# A nanobody against a MoaD/ThiS family protein

An arginine on a β-strand is the most distinctive residue of this site on the MoaD/ThiS family protein of *Leptospirillum ferrooxidans*: a positive charge among acidic, aliphatic and serine side chains. All structures and binding effects described here are computed, so they are plausible estimates rather than measurements.

Target sequence: MSESEDQSPEATRSVTEEGTAPHHRVPTPIRVFNAQTGEHIEVPFQKRVSTLLLKLGLDSETVLVIQKDSLLLPGDSIDPQYEVEIRPVISGGSGS

Starting nanobody: QVQLVESGGGLVQAGGSLRLSCAASGSISSIILTGWYRQAPGKQRDFLAVISSRGRAKYADSVKGRFTISRDNAKNTAYLQMNSLKVEDTAVYYCAADVPSEERYDYWGQGTQVTVSS

In silico complex, binder last:
Amino acid sequence: MSESEDQSPEATRSVTEEGTAPHHRVPTPIRVFNAQTGEHIEVPFQKRVSTLLLKLGLDSETVLVIQKDSLLLPGDSIDPQYEVEIRPVISGGSGS
Amino acid sequence: QVQLVESGGGLVQAGGSLRLSCAASGSISSIILTGWYRQAPGKQRDFLAVISSRGRAKYADSVKGRFTISRDNAKNTAYLQMNSLKVEDTAVYYCAADVPSEERYDYWGQGTQVTVSS
């Protein structure tokens, strides 16, 4: 059964059919929630956590990366269907 | 709500080992991460290790190879095995739990003192 990837409604450069993109040169963006700042952002597709962190200018020693309630390590692959949460390794209970 | 109780701290000679325990109770099925942190007097709290409910673990570079986090699902307890302890490991050690979703909360234990003598 062929599935089309869900196109985000804000992917201005990735919109293909109604969400229906023939997939040429329109990579699925990675949706990121930064738990420290409360910001949701999108970045171009990154296959691995390590490259995502590099793109965001984040040091893997300072953050935890969570997807689908699972901890991801720098060598793990990202599932672009689900949001990536990034939070500081210092507990978020104090807010920053 | 989740309650966390640390145990296993104490005085240990440099080069020695200690195992800390963090027993969780309450709404424990909601916990996705359990972690260990420490704070020495006058210093900021340091991250040491975290383990997910599925057993994946992450360590601070400063303790890789010396500390191991693990969990026992039947006892709802996480452990921090600390080997090759150094005087600079002296601190109050805290466990913390993270739960998912809309009103994400961090829960913390009261802390257990670890003192490493030279």

Numbering is sequential along each chain, not by an antibody scheme. At the start, the arginine, target R87, forms salt bridges with binder D98 and D106 in CDR3, while the binder's framework residues Y37 and F47 rest against target V89. Each variant is made from, and compared with, the working design, the best one so far.

## I32L/R54Q/E102P

Applied to the starting design, I32L/R54Q/E102P is predicted to favor binding. In CDR1, leucine keeps the isoleucine's contact with target D69 and also reaches target I66, a suitable nonpolar partner. Binder position 54 in CDR2 only grazes the target, and position 102 in CDR3 has no lasting contact before or after. The added packing may help, although no mutation is tested alone. All three are carried forward.

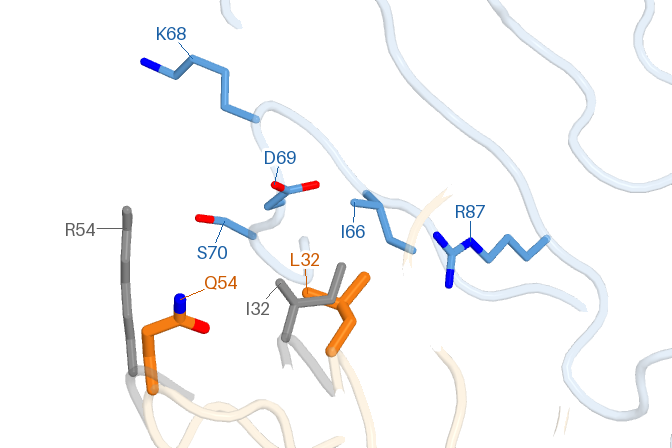
I32L and R54Q, with old side chains in gray and new ones in orange, near target I66, K68, D69 and S70 in blue. These views use one predicted model apiece and draw its polar contacts as dashes; the description keeps to bonds found in a majority of the models.

## L32D/K58A

The predicted change in binding for L32D/K58A is a large decrease. The complex cannot be modelled reliably, so only the old contacts offer clues. Aspartate puts a negative charge where L32 meets target I66 and the acidic D69. In CDR2, alanine removes a lysine that hydrogen-bonds to the backbone of target S60 and lies against L64 and L73. Either change could be costly.

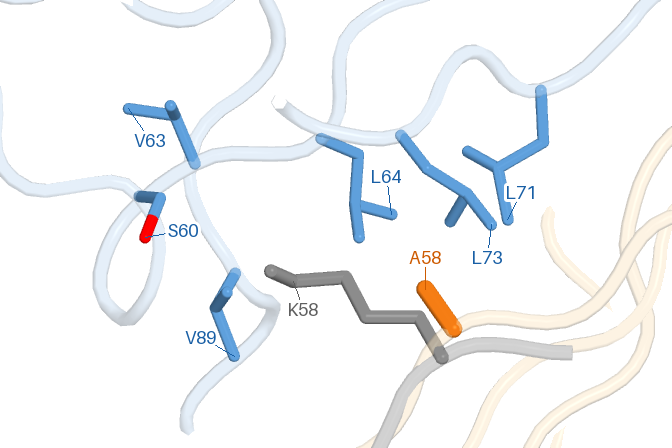
K58A with target S60, L64 and L73.

## L32V/S101N/R104G

With L32V/S101N/R104G, the nanobody is expected to bind less avidly. The shorter valine still touches target D69 but no longer reaches I66. In CDR3, N101 lacks the serine's hydrogen bond to target E85, and G104 gives up the arginine's packing against target R87. Each mutation removes a contact, and their shares cannot be separated.

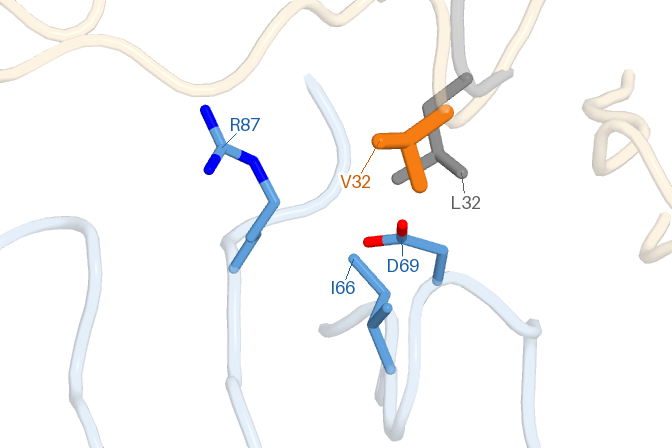
L32V with target I66, D69 and R87.

## D98L

With D98L, predicted binding improves. This CDR3 residue exchanges its salt bridge with target R87 for packing against the same side chain, and binder R104 no longer sits close to that like charge. Arginine offers methylene groups and a flat face as well as a charge. Leucine may cover these without the cost of stripping water from a carboxylate. D98L joins the working design.

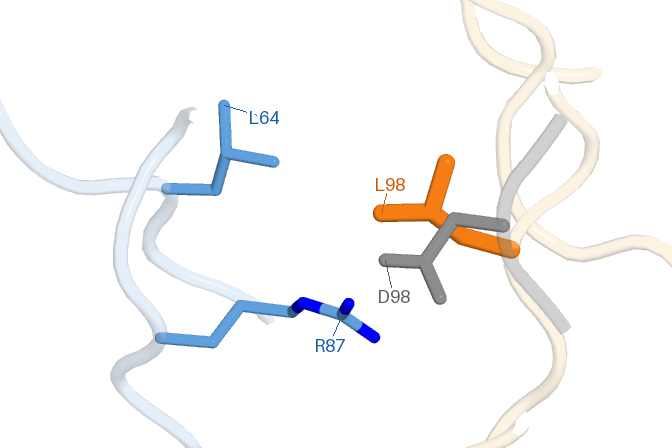
D98L with target L64 and R87.

## L33V/A57V/D106N

The binder bearing L33V/A57V/D106N underperforms the working design in the prediction. V33 in CDR1 preserves contact with target L71, and V57 in CDR2 remains peripheral. N106 keeps the hydrogen bond to target S91 but loses the salt bridge to R87, while binder S52 gains contact with target L71. Removing the negative charge or shrinking residue 33 may be responsible.

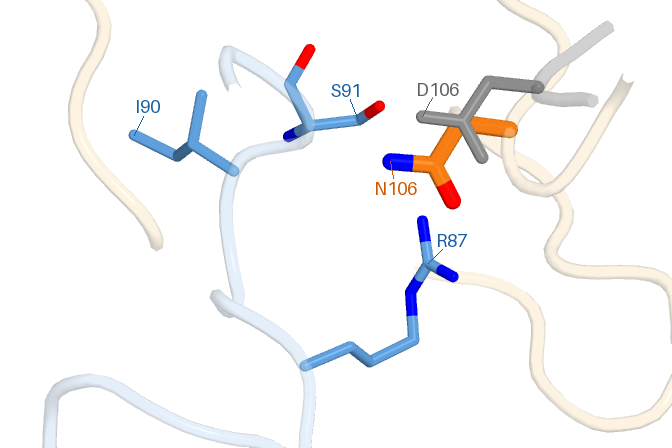
D106N with target R87, I90 and S91.

## S52D/D106E

Computed binding strength for S52D/D106E is higher than for the working design. In CDR2, D52 rests against target L71 and hydrogen-bonds to its backbone. E106 keeps the hydrogen bond to target S91 and adds packing there, but no longer bridges to R87, so that bridge appears dispensable. Elsewhere, binder R104 gains a salt bridge to target D69, while binder L33 and R56 release target L71 and L73, respectively. Both mutations are carried forward.

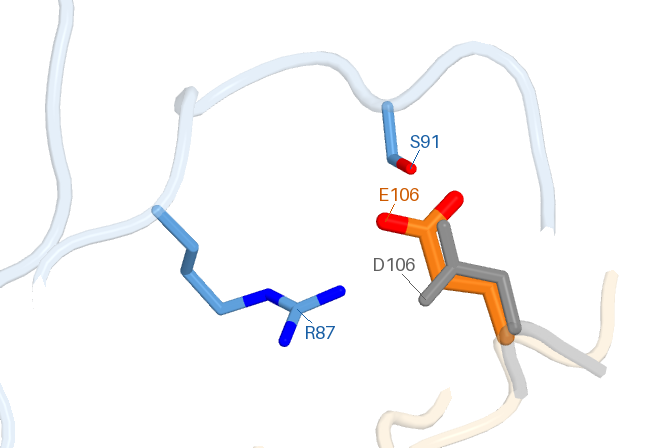
D106E with target R87 and S91.

## S101T

Applied to the working design, S101T is predicted to be binding-neutral. Neither serine nor threonine at this CDR3 position now engages the target consistently, which probably explains why an extra methyl group matters little. The working design keeps S101.

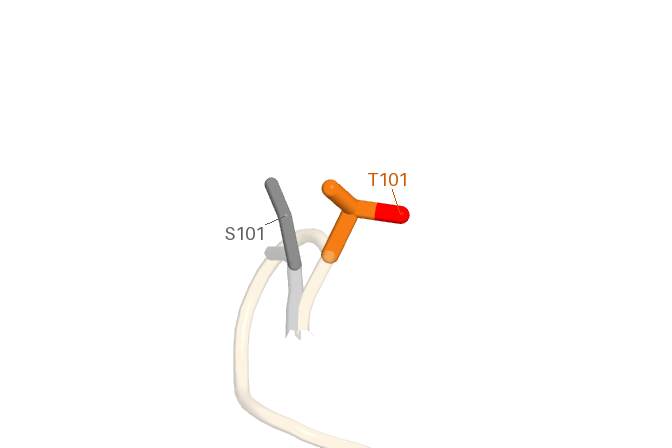
S101T, with no target residue near enough to be drawn.

## D52S/P100S

For D52S/P100S, the computed change in binding is negligible. S52 loses the backbone hydrogen bond and only brushes target L71, and S100 in CDR3 loses a faint contact with target D69. Binder L32 also leaves target I66. In possible compensation, binder R56 regains target L73 and binder E106 bonds to the backbone of target G92. D52 thus seems inessential here, although the working design retains it.

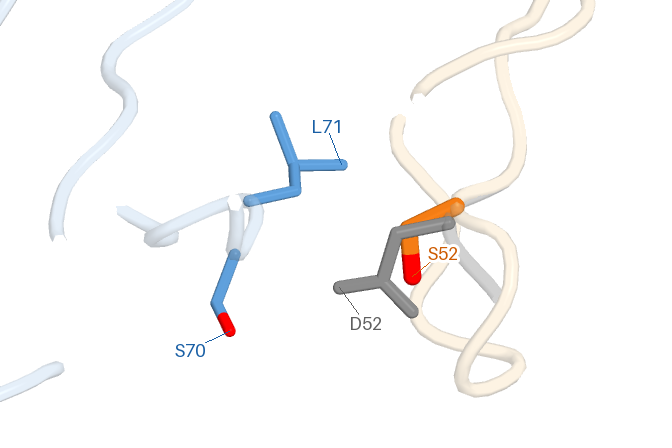
D52S with target S70 and L71.

## D52S/L98E/P102K

With D52S/L98E/P102K, the modelled nanobody binds far less avidly. E98 restores a salt bridge to target R87, yet the binder shifts and its R104 loses target D69. S52 again only brushes target L71, and K102 finds no regular partner. Since D52S is tolerated in the previous variant, replacing leucine's packing with a charge is a likely cause, though losing the proline could also alter CDR3.

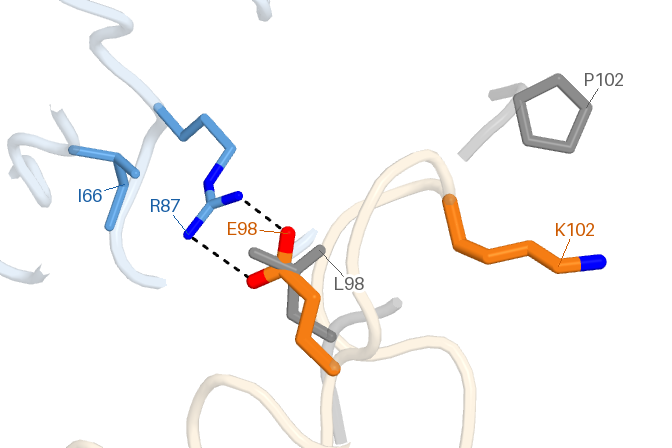
L98E and P102K with target I66 and R87.

## L98G

With L98G, predicted binding weakens sharply. Glycine has no side chain to lay against target R87, and the binder changes position. The losses spread: binder L32 leaves target I66, binder R104 loses target D69, and binder E106 stops packing against target S91. This single mutation suggests that the bulk of L98 helps seat the wider interface.

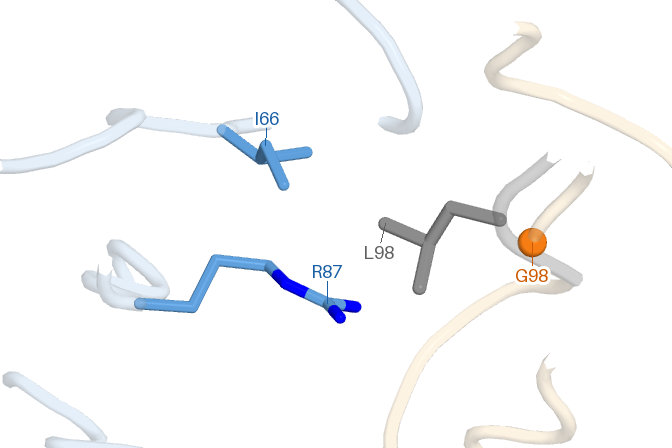
L98G with target I66 and R87.

## D52Y/R56Y/Y105R

The binder bearing D52Y/R56Y/Y105R is predicted to fall far short of the working design. In CDR2, Y52 spreads over target L64, L71 and L73, and Y56 meets L73, but the hydrogen bond to the L71 backbone and the salt bridge to target D76 disappear. R105 in CDR3 loses a glancing contact with target S94. The binder moves, its Y37 leaving target I90 and its K58 leaving target L64. The large rings may gain local packing at the expense of the overall fit.

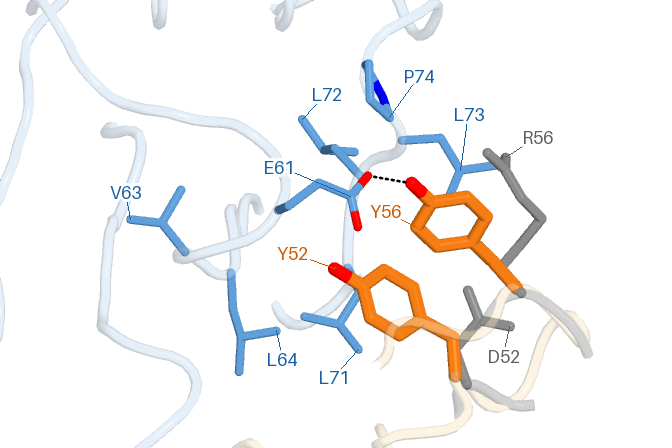
D52Y and R56Y with target L64, L71 and L73, the old binder superimposed on the new pose.

## L33Q/Y59R/E106W

Modelled binding strength for L33Q/Y59R/E106W is far lower than for the working design. No dependable arrangement of the complex emerges, so the new contacts are unknown. Glutamine puts a polar group where L33 meets target I66, and tryptophan replaces the carboxylate bonded to target S91 with a bulky ring. Both are plausible liabilities. Binder Y59, in CDR2, only skims target E61 before mutation.

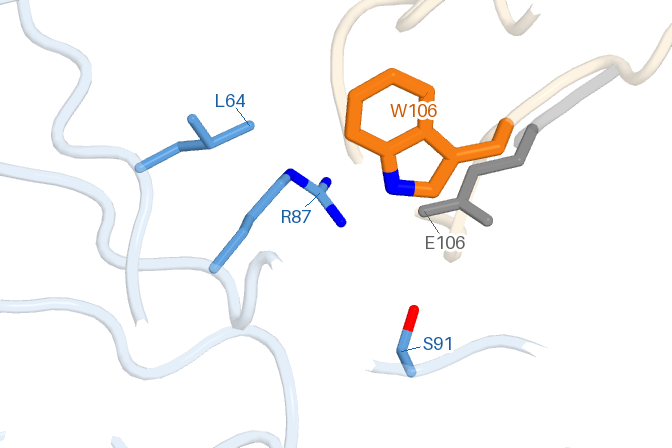
E106W with target L64, R87 and S91.

## D52S/Q54R/A57T

Applied to the working design, D52S/Q54R/A57T disfavors binding in the model. S52 gives up the aspartate's hold on target L71. Binder R56 again recovers target L73, but this time binder E106 loses its packing against target S91. R54 and T57 remain at the fringe, much like the residues they replace, and the contacts do not single out a cause.

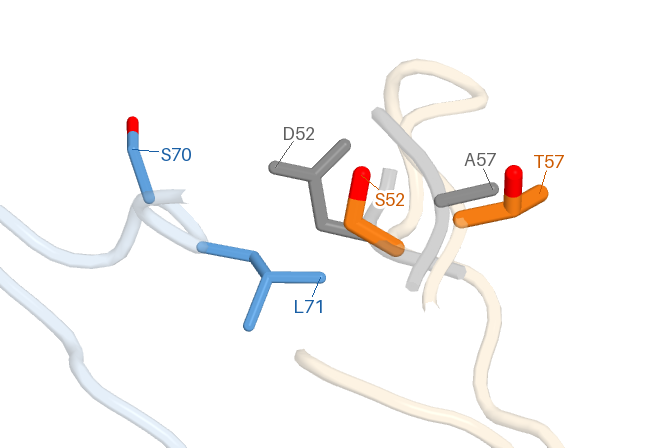
D52S and A57T with target S70 and L71.

## V50L/L98H

The expected effect of V50L/L98H on binding is a decrease. L50 in CDR2 makes firmer contact with target L64, and H98 hydrogen-bonds to target R87 in place of leucine's packing. Binder S101 gains a hydrogen bond to target E85, but binder R104 loses its salt bridges to D69 and E85. The result fits a preference for a nonpolar residue 98, although V50L may contribute.

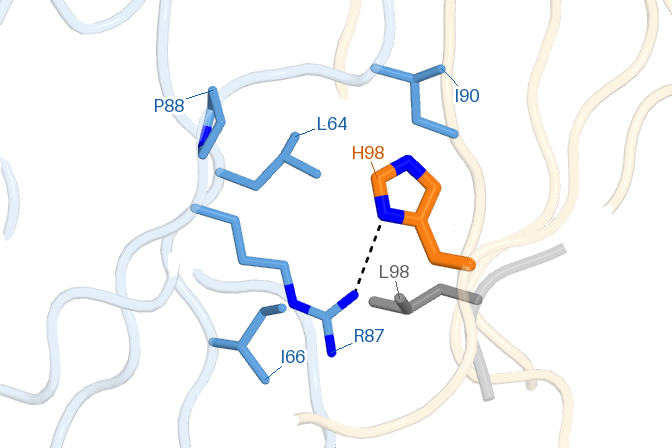
L98H with target L64, I66 and R87.

## L32R/L33N/A57I

With L32R/L33N/A57I, the nanobody is predicted to hold the target much less tightly. R32 forms a salt bridge with target D69, but neither it nor N33 packs against target I66 as the leucines do. I57 stays marginal. The binder shifts, and its Y37 loses both the backbone hydrogen bond to target V89 and contact with I90. A new charge pair seems a poor substitute for nonpolar cover from CDR1.

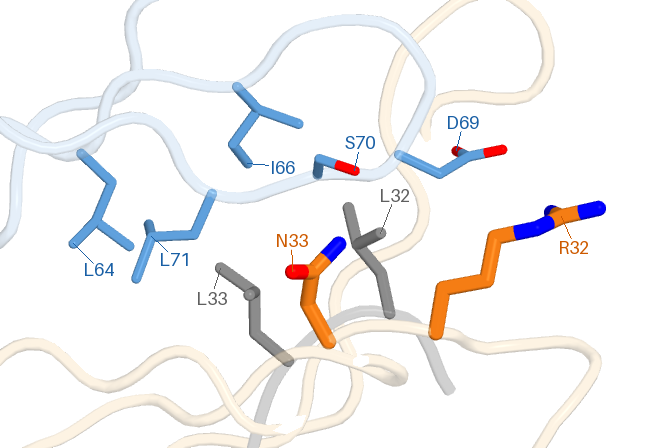
L32R and L33N with target I66, D69 and L71.

## R104K

With R104K, computed binding holds steady. Lysine keeps the salt bridge to target E85. It loses the arginine's packing there and its bridge to target D69, but also avoids the like charge of target R87. These changes may cancel. The working design keeps R104.

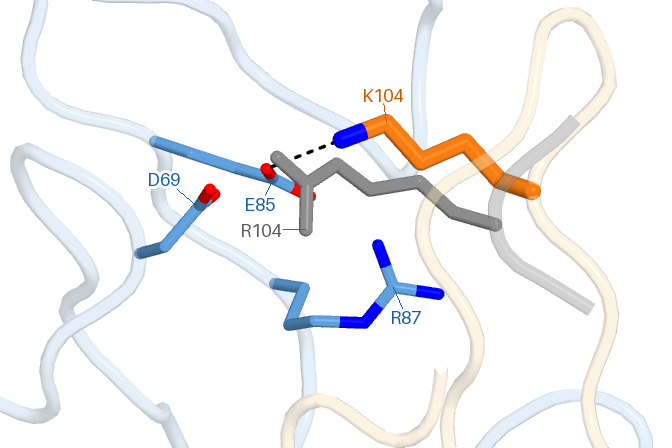
R104K with target D69, E85 and R87.

## V50N/Y105F

The binder bearing V50N/Y105F performs far below the working design in the prediction. V50 lightly touches target L64 and L71, and Y105 grazes target S94, whereas neither replacement keeps a contact. The binder repositions, breaking the hydrogen bonds from its Y37 and D52 to the target backbone at V89 and L71. A polar amide may be ill suited beside the target leucines, but such faint original contacts explain the size of the loss poorly.

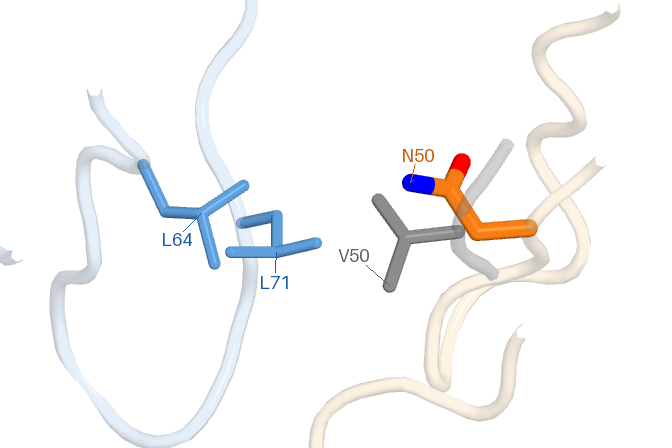
V50N with target L64 and L71.

## The final design

The best design carries I32L/S52D/R54Q/D98L/E102P/D106E. Its predicted binding is far better than that of the starting nanobody, and its interface is modelled with moderate confidence.

Final sequence: QVQLVESGGGLVQAGGSLRLSCAASGSISSILLTGWYRQAPGKQRDFLAVIDSQGRAKYADSVKGRFTISRDNAKNTAYLQMNSLKVEDTAVYYCAALVPSPERYEYWGQGTQVTVSS

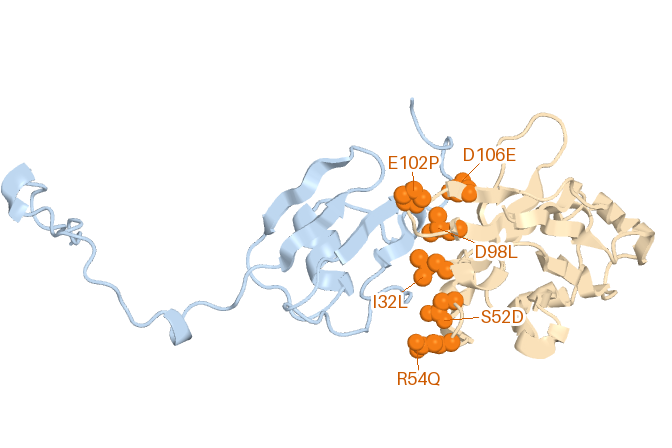
The whole final complex, with the target in pale blue, the binder in pale orange and the side chains that differ from the start as orange spheres.

## What this target wants from a binder

The predictions most clearly favor leucine at binder position 98, packed against target R87. Aspartate and glycine are each worse as single changes, and variants containing glutamate or histidine also lose ground.

With less certainty, because the mutations come in groups, they favor leucines at binder positions 32 and 33 against target I66, valine at 50 near target L64 and L71, and glutamate at 106 beside target S91. Either arginine or lysine at binder position 104 can pair with target E85. The favored design also keeps binder Y37 and F47 over target V89 and I90, binder R56 paired with target D76, and binder K58 at the backbone of target S60. Binder positions 52, 100 and 101 tolerate some small polar substitutions.

The predictions argue against polar replacements for the binder's nonpolar contact residues, and tentatively against large rings at 52, 56 or 106. A new salt bridge or extra packing is not enough when it comes with a shift that undoes contacts elsewhere.